A minibinder interface on a Rhinopithecus roxellana galectin

The target was a galectin, or possibly one domain of it, from Rhinopithecus roxellana. Its binder site consisted mainly of β-strands, which offered backbone hydrogen bonds and hydrophobic side chains, bordered by loops.

Target sequence: MAFSGSQAPYLSPAVPFSGTIQGGLQDGLQITVNGTVLSSSGSRFAVNFQTGFSGDDIAFHFNPRFEDGGYVVCNTRQNGSWGTEERKMHMPLQKGMPFDLCFLVQSSDFKVMVNGSLFVQYFHRVPFHRVDTISVNGSVQLSYISFQVWILCDAHCLKVAVDGQHLFEYYHRLRNLPTINKLEVGGDIQLTHVQT

Starting minibinder, 86 residues: QSRSFPVPRNRWIRIVYRPARPSSSDLLRGARARRVEVFENDRVRVRVLDLVDEDGREFVALLFRPRGLRGAPYAVLRLDSDALRR

All structures and binding effects were predicted, not measured, and experiments might disagree. Each candidate was made from and compared with the incumbent, the best design so far. Target residues are labelled as such; all others are the binder's.

1. F5→L with E37→D was predicted to weaken binding greatly. In strand 1, F5 had rested against target V185, L191 and V194, whereas leucine reached target L183 and V194. D37 preserved the salt bridge to target R173. Lost aromatic coverage was a plausible cause, though neither swap was isolated.

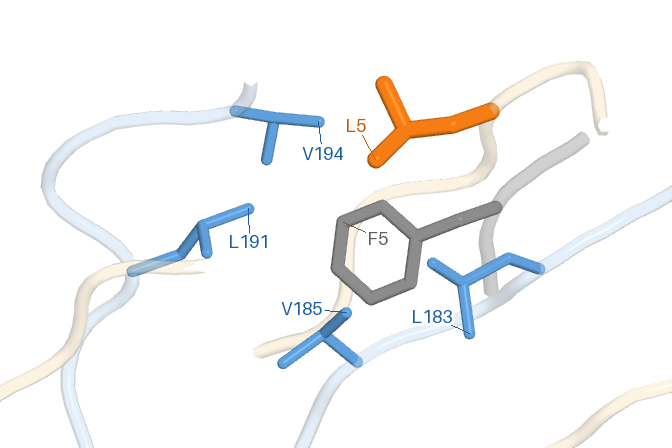
F5→L, with the old side chain gray, the new one orange, and target L183, V185, L191 and V194 blue. Only one of the repeated predictions is pictured each time, with dashes for its possible hydrogen bonds; the text goes by what most predictions agree on, which may be fewer bonds.

2. F39→Y and L77→P ranked far worse. Y39 stayed against target F168 and Y170, but proline gave up leucine's contacts with target I151 and L183, and the binder shifted. Lacking an amide hydrogen, proline may have disrupted strand 6.

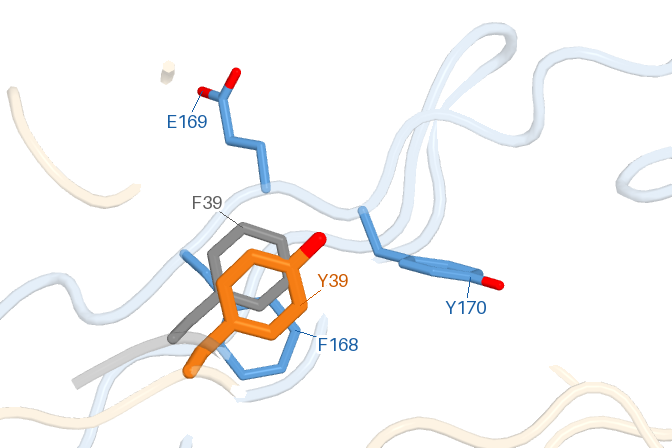
F39→Y near target F168 and Y170, with the old binder overlaid on the new pose.

3. The candidate carrying R14→P and Y74→V underperformed in silico. P14 still touched target W150 but lost arginine's side-chain hydrogen bonds to target Q148 and Q195. V74 retained backbone pairing with target D188. Y17 lost its backbone bond to target F147, suggesting that proline disturbed strand 2.

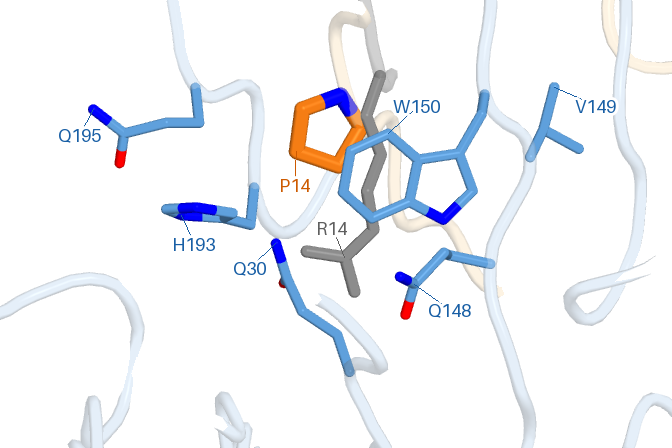
R14→P beside target Q148, W150 and Q195.

4. R9→Q with S81→N was expected to enhance affinity, and both loop swaps were kept. Position 9 exchanged a hydrogen bond to the target backbone at P178 for one at I180, and met target D154 and T179. Where serine had simply touched target T179, N81 bonded to its backbone and contacted target P178 and N181. Neutral amides appeared to suit this loop's accessible backbone.

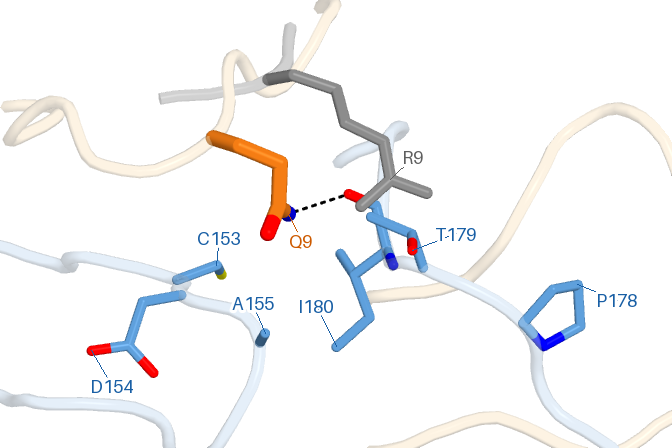
R9→Q with target D154, P178, T179 and I180.

5. I15→V and Y74→E ranked better, giving a new incumbent. Valine kept backbone pairing with target V149 and contact with target V194, while withdrawing from target I151 and L183. E74 paired with target D188 as tyrosine had. These contacts did not readily explain the gain.

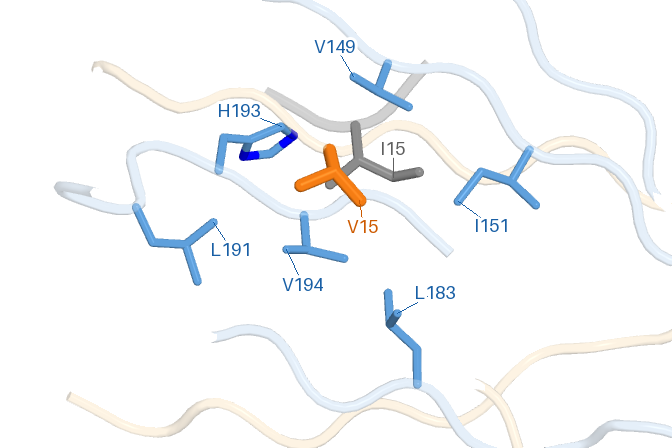
I15→V among target V149, I151, L183 and V194.

6. Combining V15→F with L69→I was predicted to be harmful. Phenylalanine added side-chain contacts with target V149, L183 and L191, while position 69 moved from target L11 to target S143 and Y144. The ring may have crowded the interface despite touching more of it.

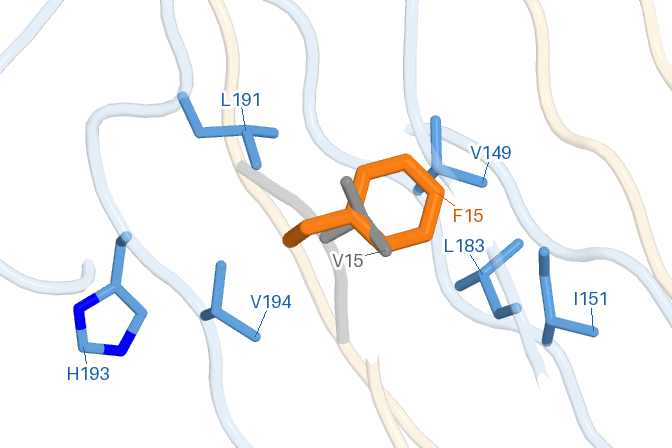
V15→F among target V149, L183, L191 and V194, with the old binder superposed.

7. E40→Y plus E58→A was expected to reduce affinity. Position 40 only grazed target L167 in either form. Alanine stayed beside target N176 and L177 but could not reproduce glutamate's hydrogen bonds to their backbone, the likelier source of the decline.

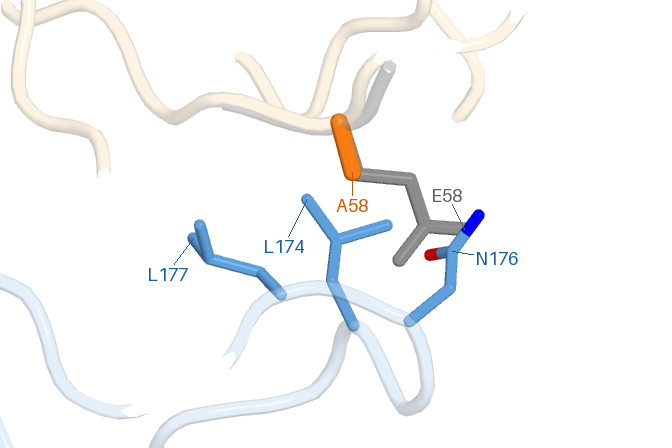
E58→A by target L174, N176 and L177, with the old binder superposed.

8. V16→T and L69→G underperformed badly in silico. Threonine maintained strand pairing but lost valine's side-chain contacts with target Q148, T192 and H193, and glycine let go of target L11. The backbone bond from Y17 to target F147 also disappeared. Added polarity, a looser loop or both could have been responsible.

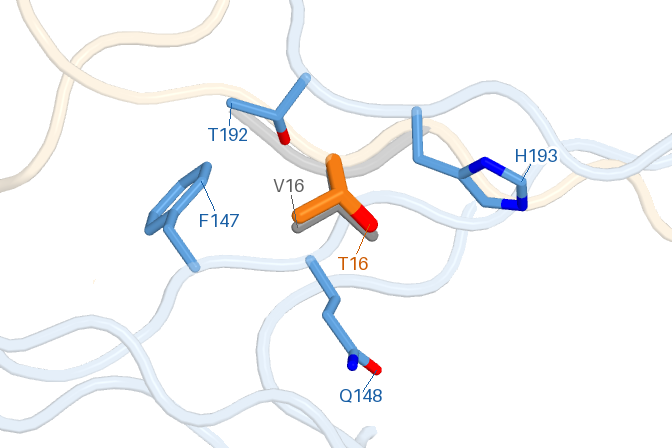
V16→T near target Q148, T192 and H193, with the old binder superposed.

9. V48→A with L77→F outperformed the incumbent in silico and replaced it. L77 had touched only target L183, whereas phenylalanine spanned target V149, I151, L183 and V185. A48 left target F168 but remained against target Y170. The ring probably filled the hydrophobic surface better, although alanine may have contributed.

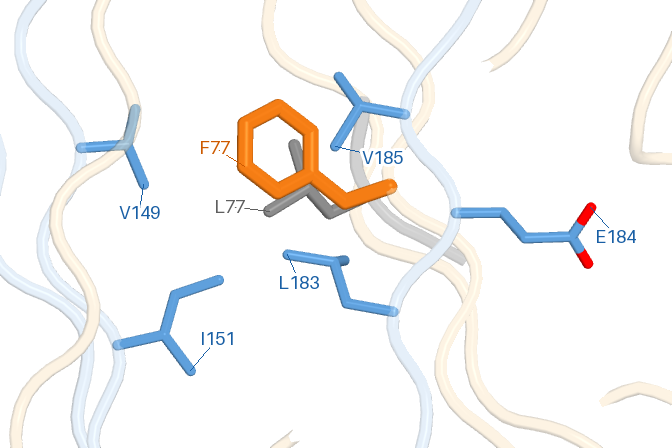
L77→F facing target V149, I151, L183 and V185.

10. S4→N and A75→I ranked far worse. Both positions had been marginal, and now N4 lay against target E184 and I75 against target I189. However, Y17 lost its backbone bond to target F147 and its contact with target L191, so the added bulk may have displaced strand 2.

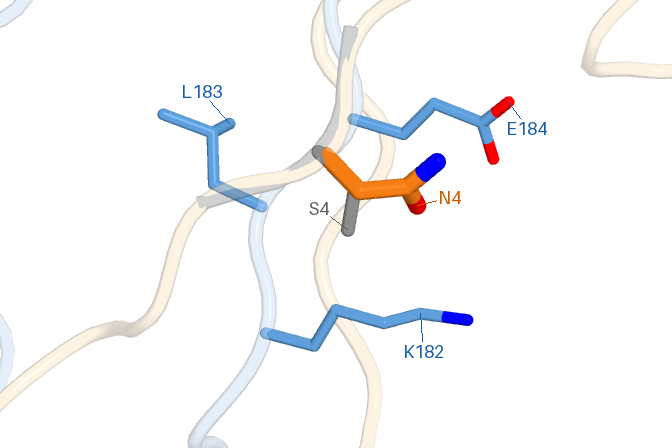
S4→N alongside target K182, L183 and E184, with the old binder superposed.

11. R14→M with F39→W was predicted to be harmless but offered no clear gain, so the incumbent stayed. Methionine lay along target Q148, W150, H193 and Q195, perhaps offsetting the loss of arginine's side-chain hydrogen bonds. Tryptophan kept phenylalanine's aromatic partners, target F168 and Y170.

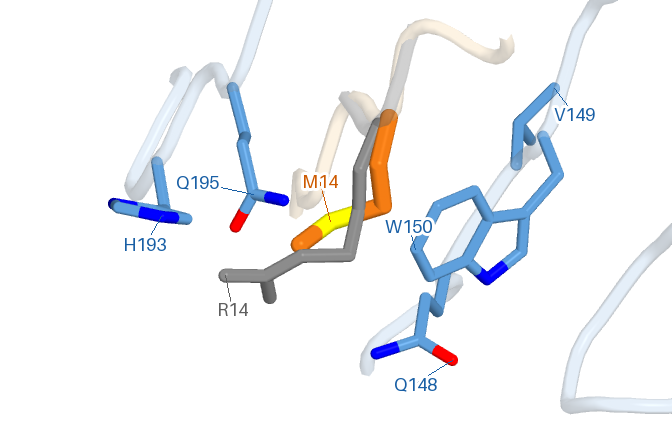
R14→M near target Q148, W150, H193 and Q195, with the old binder superposed.

12. For P66→D with F77→I, the prediction was weaker binding. Isoleucine held target I151 and L183 but no longer reached target V149 and V185, consistent with a preference for the broader ring. Aspartate remained against target F147, where a charge may also have been costly.

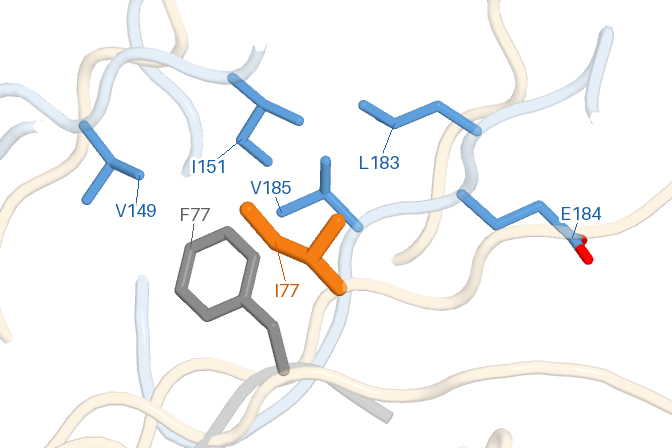
F77→I facing target V149, I151, L183 and V185.

13. E37→I and L84→E ranked about level with the incumbent and were not retained. I37 kept contact with target Y170 without the salt bridge to target R173, and position 84 disengaged from target L177 and P178. Those lost interactions appeared dispensable here.

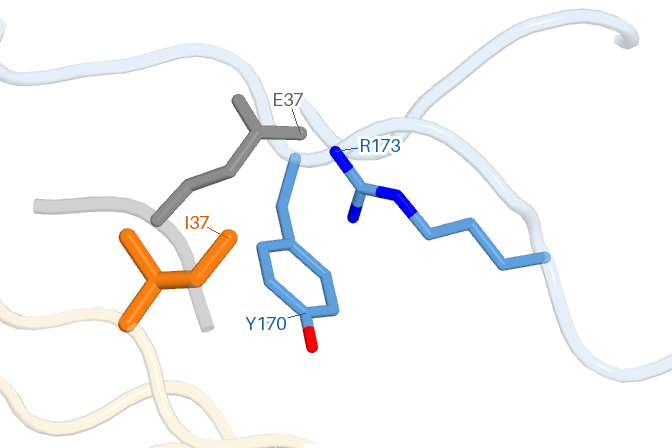
E37→I beside target Y170 and R173.

14. The pair R14→Q and Y17→H was expected to reduce affinity. Glutamine kept the side-chain hydrogen bond to target H193 but not that to target Q195. Histidine, like tyrosine, met target F147, I189 and L191. Its smaller, more polar ring may have suited them less, though the contacts gave no clear answer.

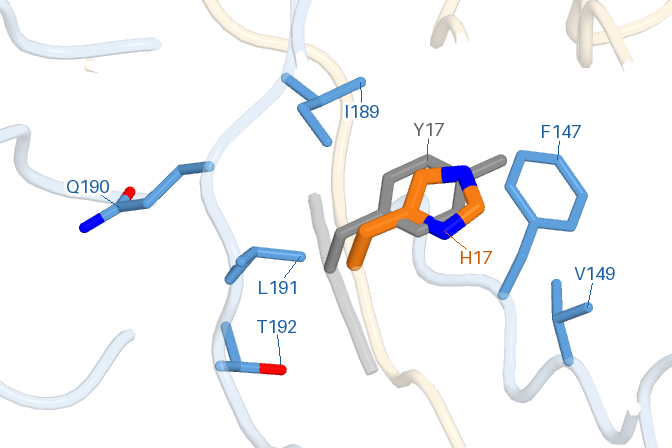
Y17→H among target F147, I189 and L191, with the old binder superposed.

15. V7→S with R14→Y left predicted binding essentially unchanged, and the incumbent stood. Serine preserved backbone pairing with target N181 but shed valine's contacts with target I180 and L183. Tyrosine covered the same target residues as methionine had in candidate 11. Both swaps may have been tolerated, or their effects may have cancelled.

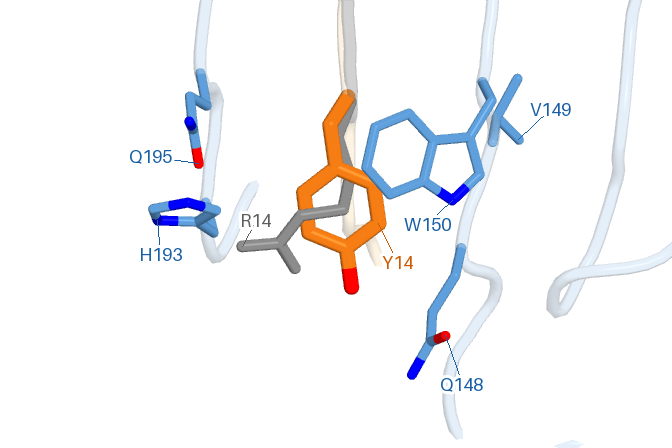
R14→Y near target Q148, W150, H193 and Q195, with the old binder superposed.

16. P19→Y and D80→E ranked worse. Tyrosine extended beyond proline's partner, target Y144, to target F147 and I189. E80 kept its backbone bonds, added contact with target K182 and stayed near the like-charged target E184. The contacts left the decline unexplained.

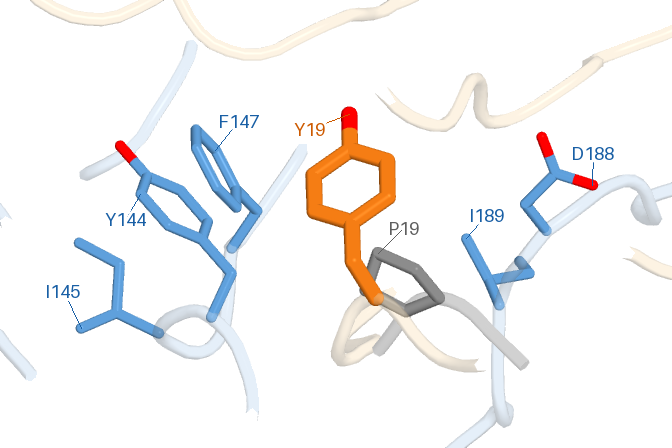
P19→Y with target Y144, F147 and I189.

17. R18→L with E58→M was predicted to be very harmful. Leucine gained contacts with target I145 and T192 but lost arginine's side-chain hydrogen bond to target Q190. Methionine remained against target L174 and N176 without glutamate's bonds to the loop backbone. Nonpolar contact apparently could not replace these polar interactions, though the swaps were not separated.

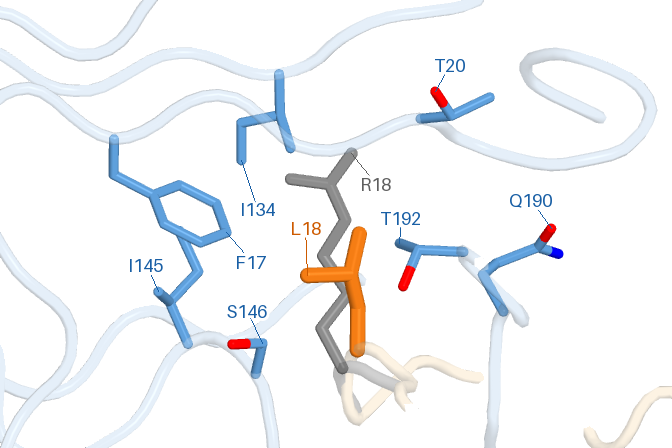
R18→L near target I145, S146, Q190 and T192, with the old binder superposed.

The best design overall was candidate 9, carrying R9→Q, I15→V, V48→A, Y74→E, L77→F and S81→N. It ranked far better than the start, and its interface was predicted with confidence.

Final sequence: QSRSFPVPQNRWIRVVYRPARPSSSDLLRGARARRVEVFENDRVRVRALDLVDEDGREFVALLFRPRGLRGAPEAVFRLDNDALRR

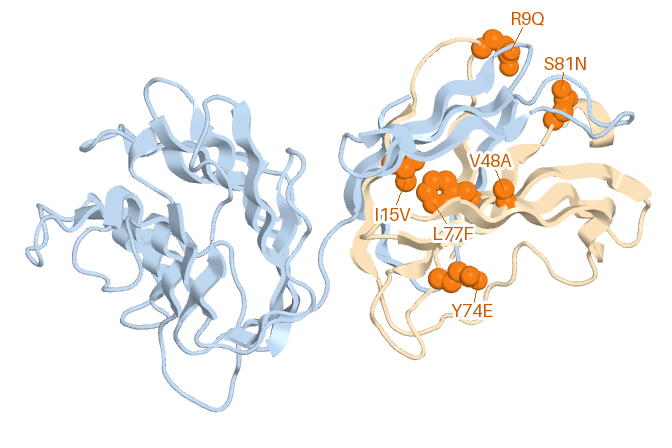
The final complex, with the target pale blue, the binder pale orange and side chains differing from the start as orange spheres.

The predictions favored a binder whose strands 1, 2 and 6 paired with the target backbone and presented well-fitted hydrophobic side chains. That meant F77 over target V149, I151, L183 and V185, aromatic F5 and Y17 around target L191, and compact valines at 15 and 16. Polar positions favored hydrogen-bonding side chains: Q9, E58 and N81 for the target loop from N176 to I180, and R18 for target Q190. Position 14 accepted methionine or tyrosine, 37 isoleucine and 39 tryptophan. Because swaps came in pairs, each preference remained an inference. The predictions disfavored proline at strand positions 14 and 77, extra bulk at 15, 19 or 75, and nonpolar replacements for R18 or E58.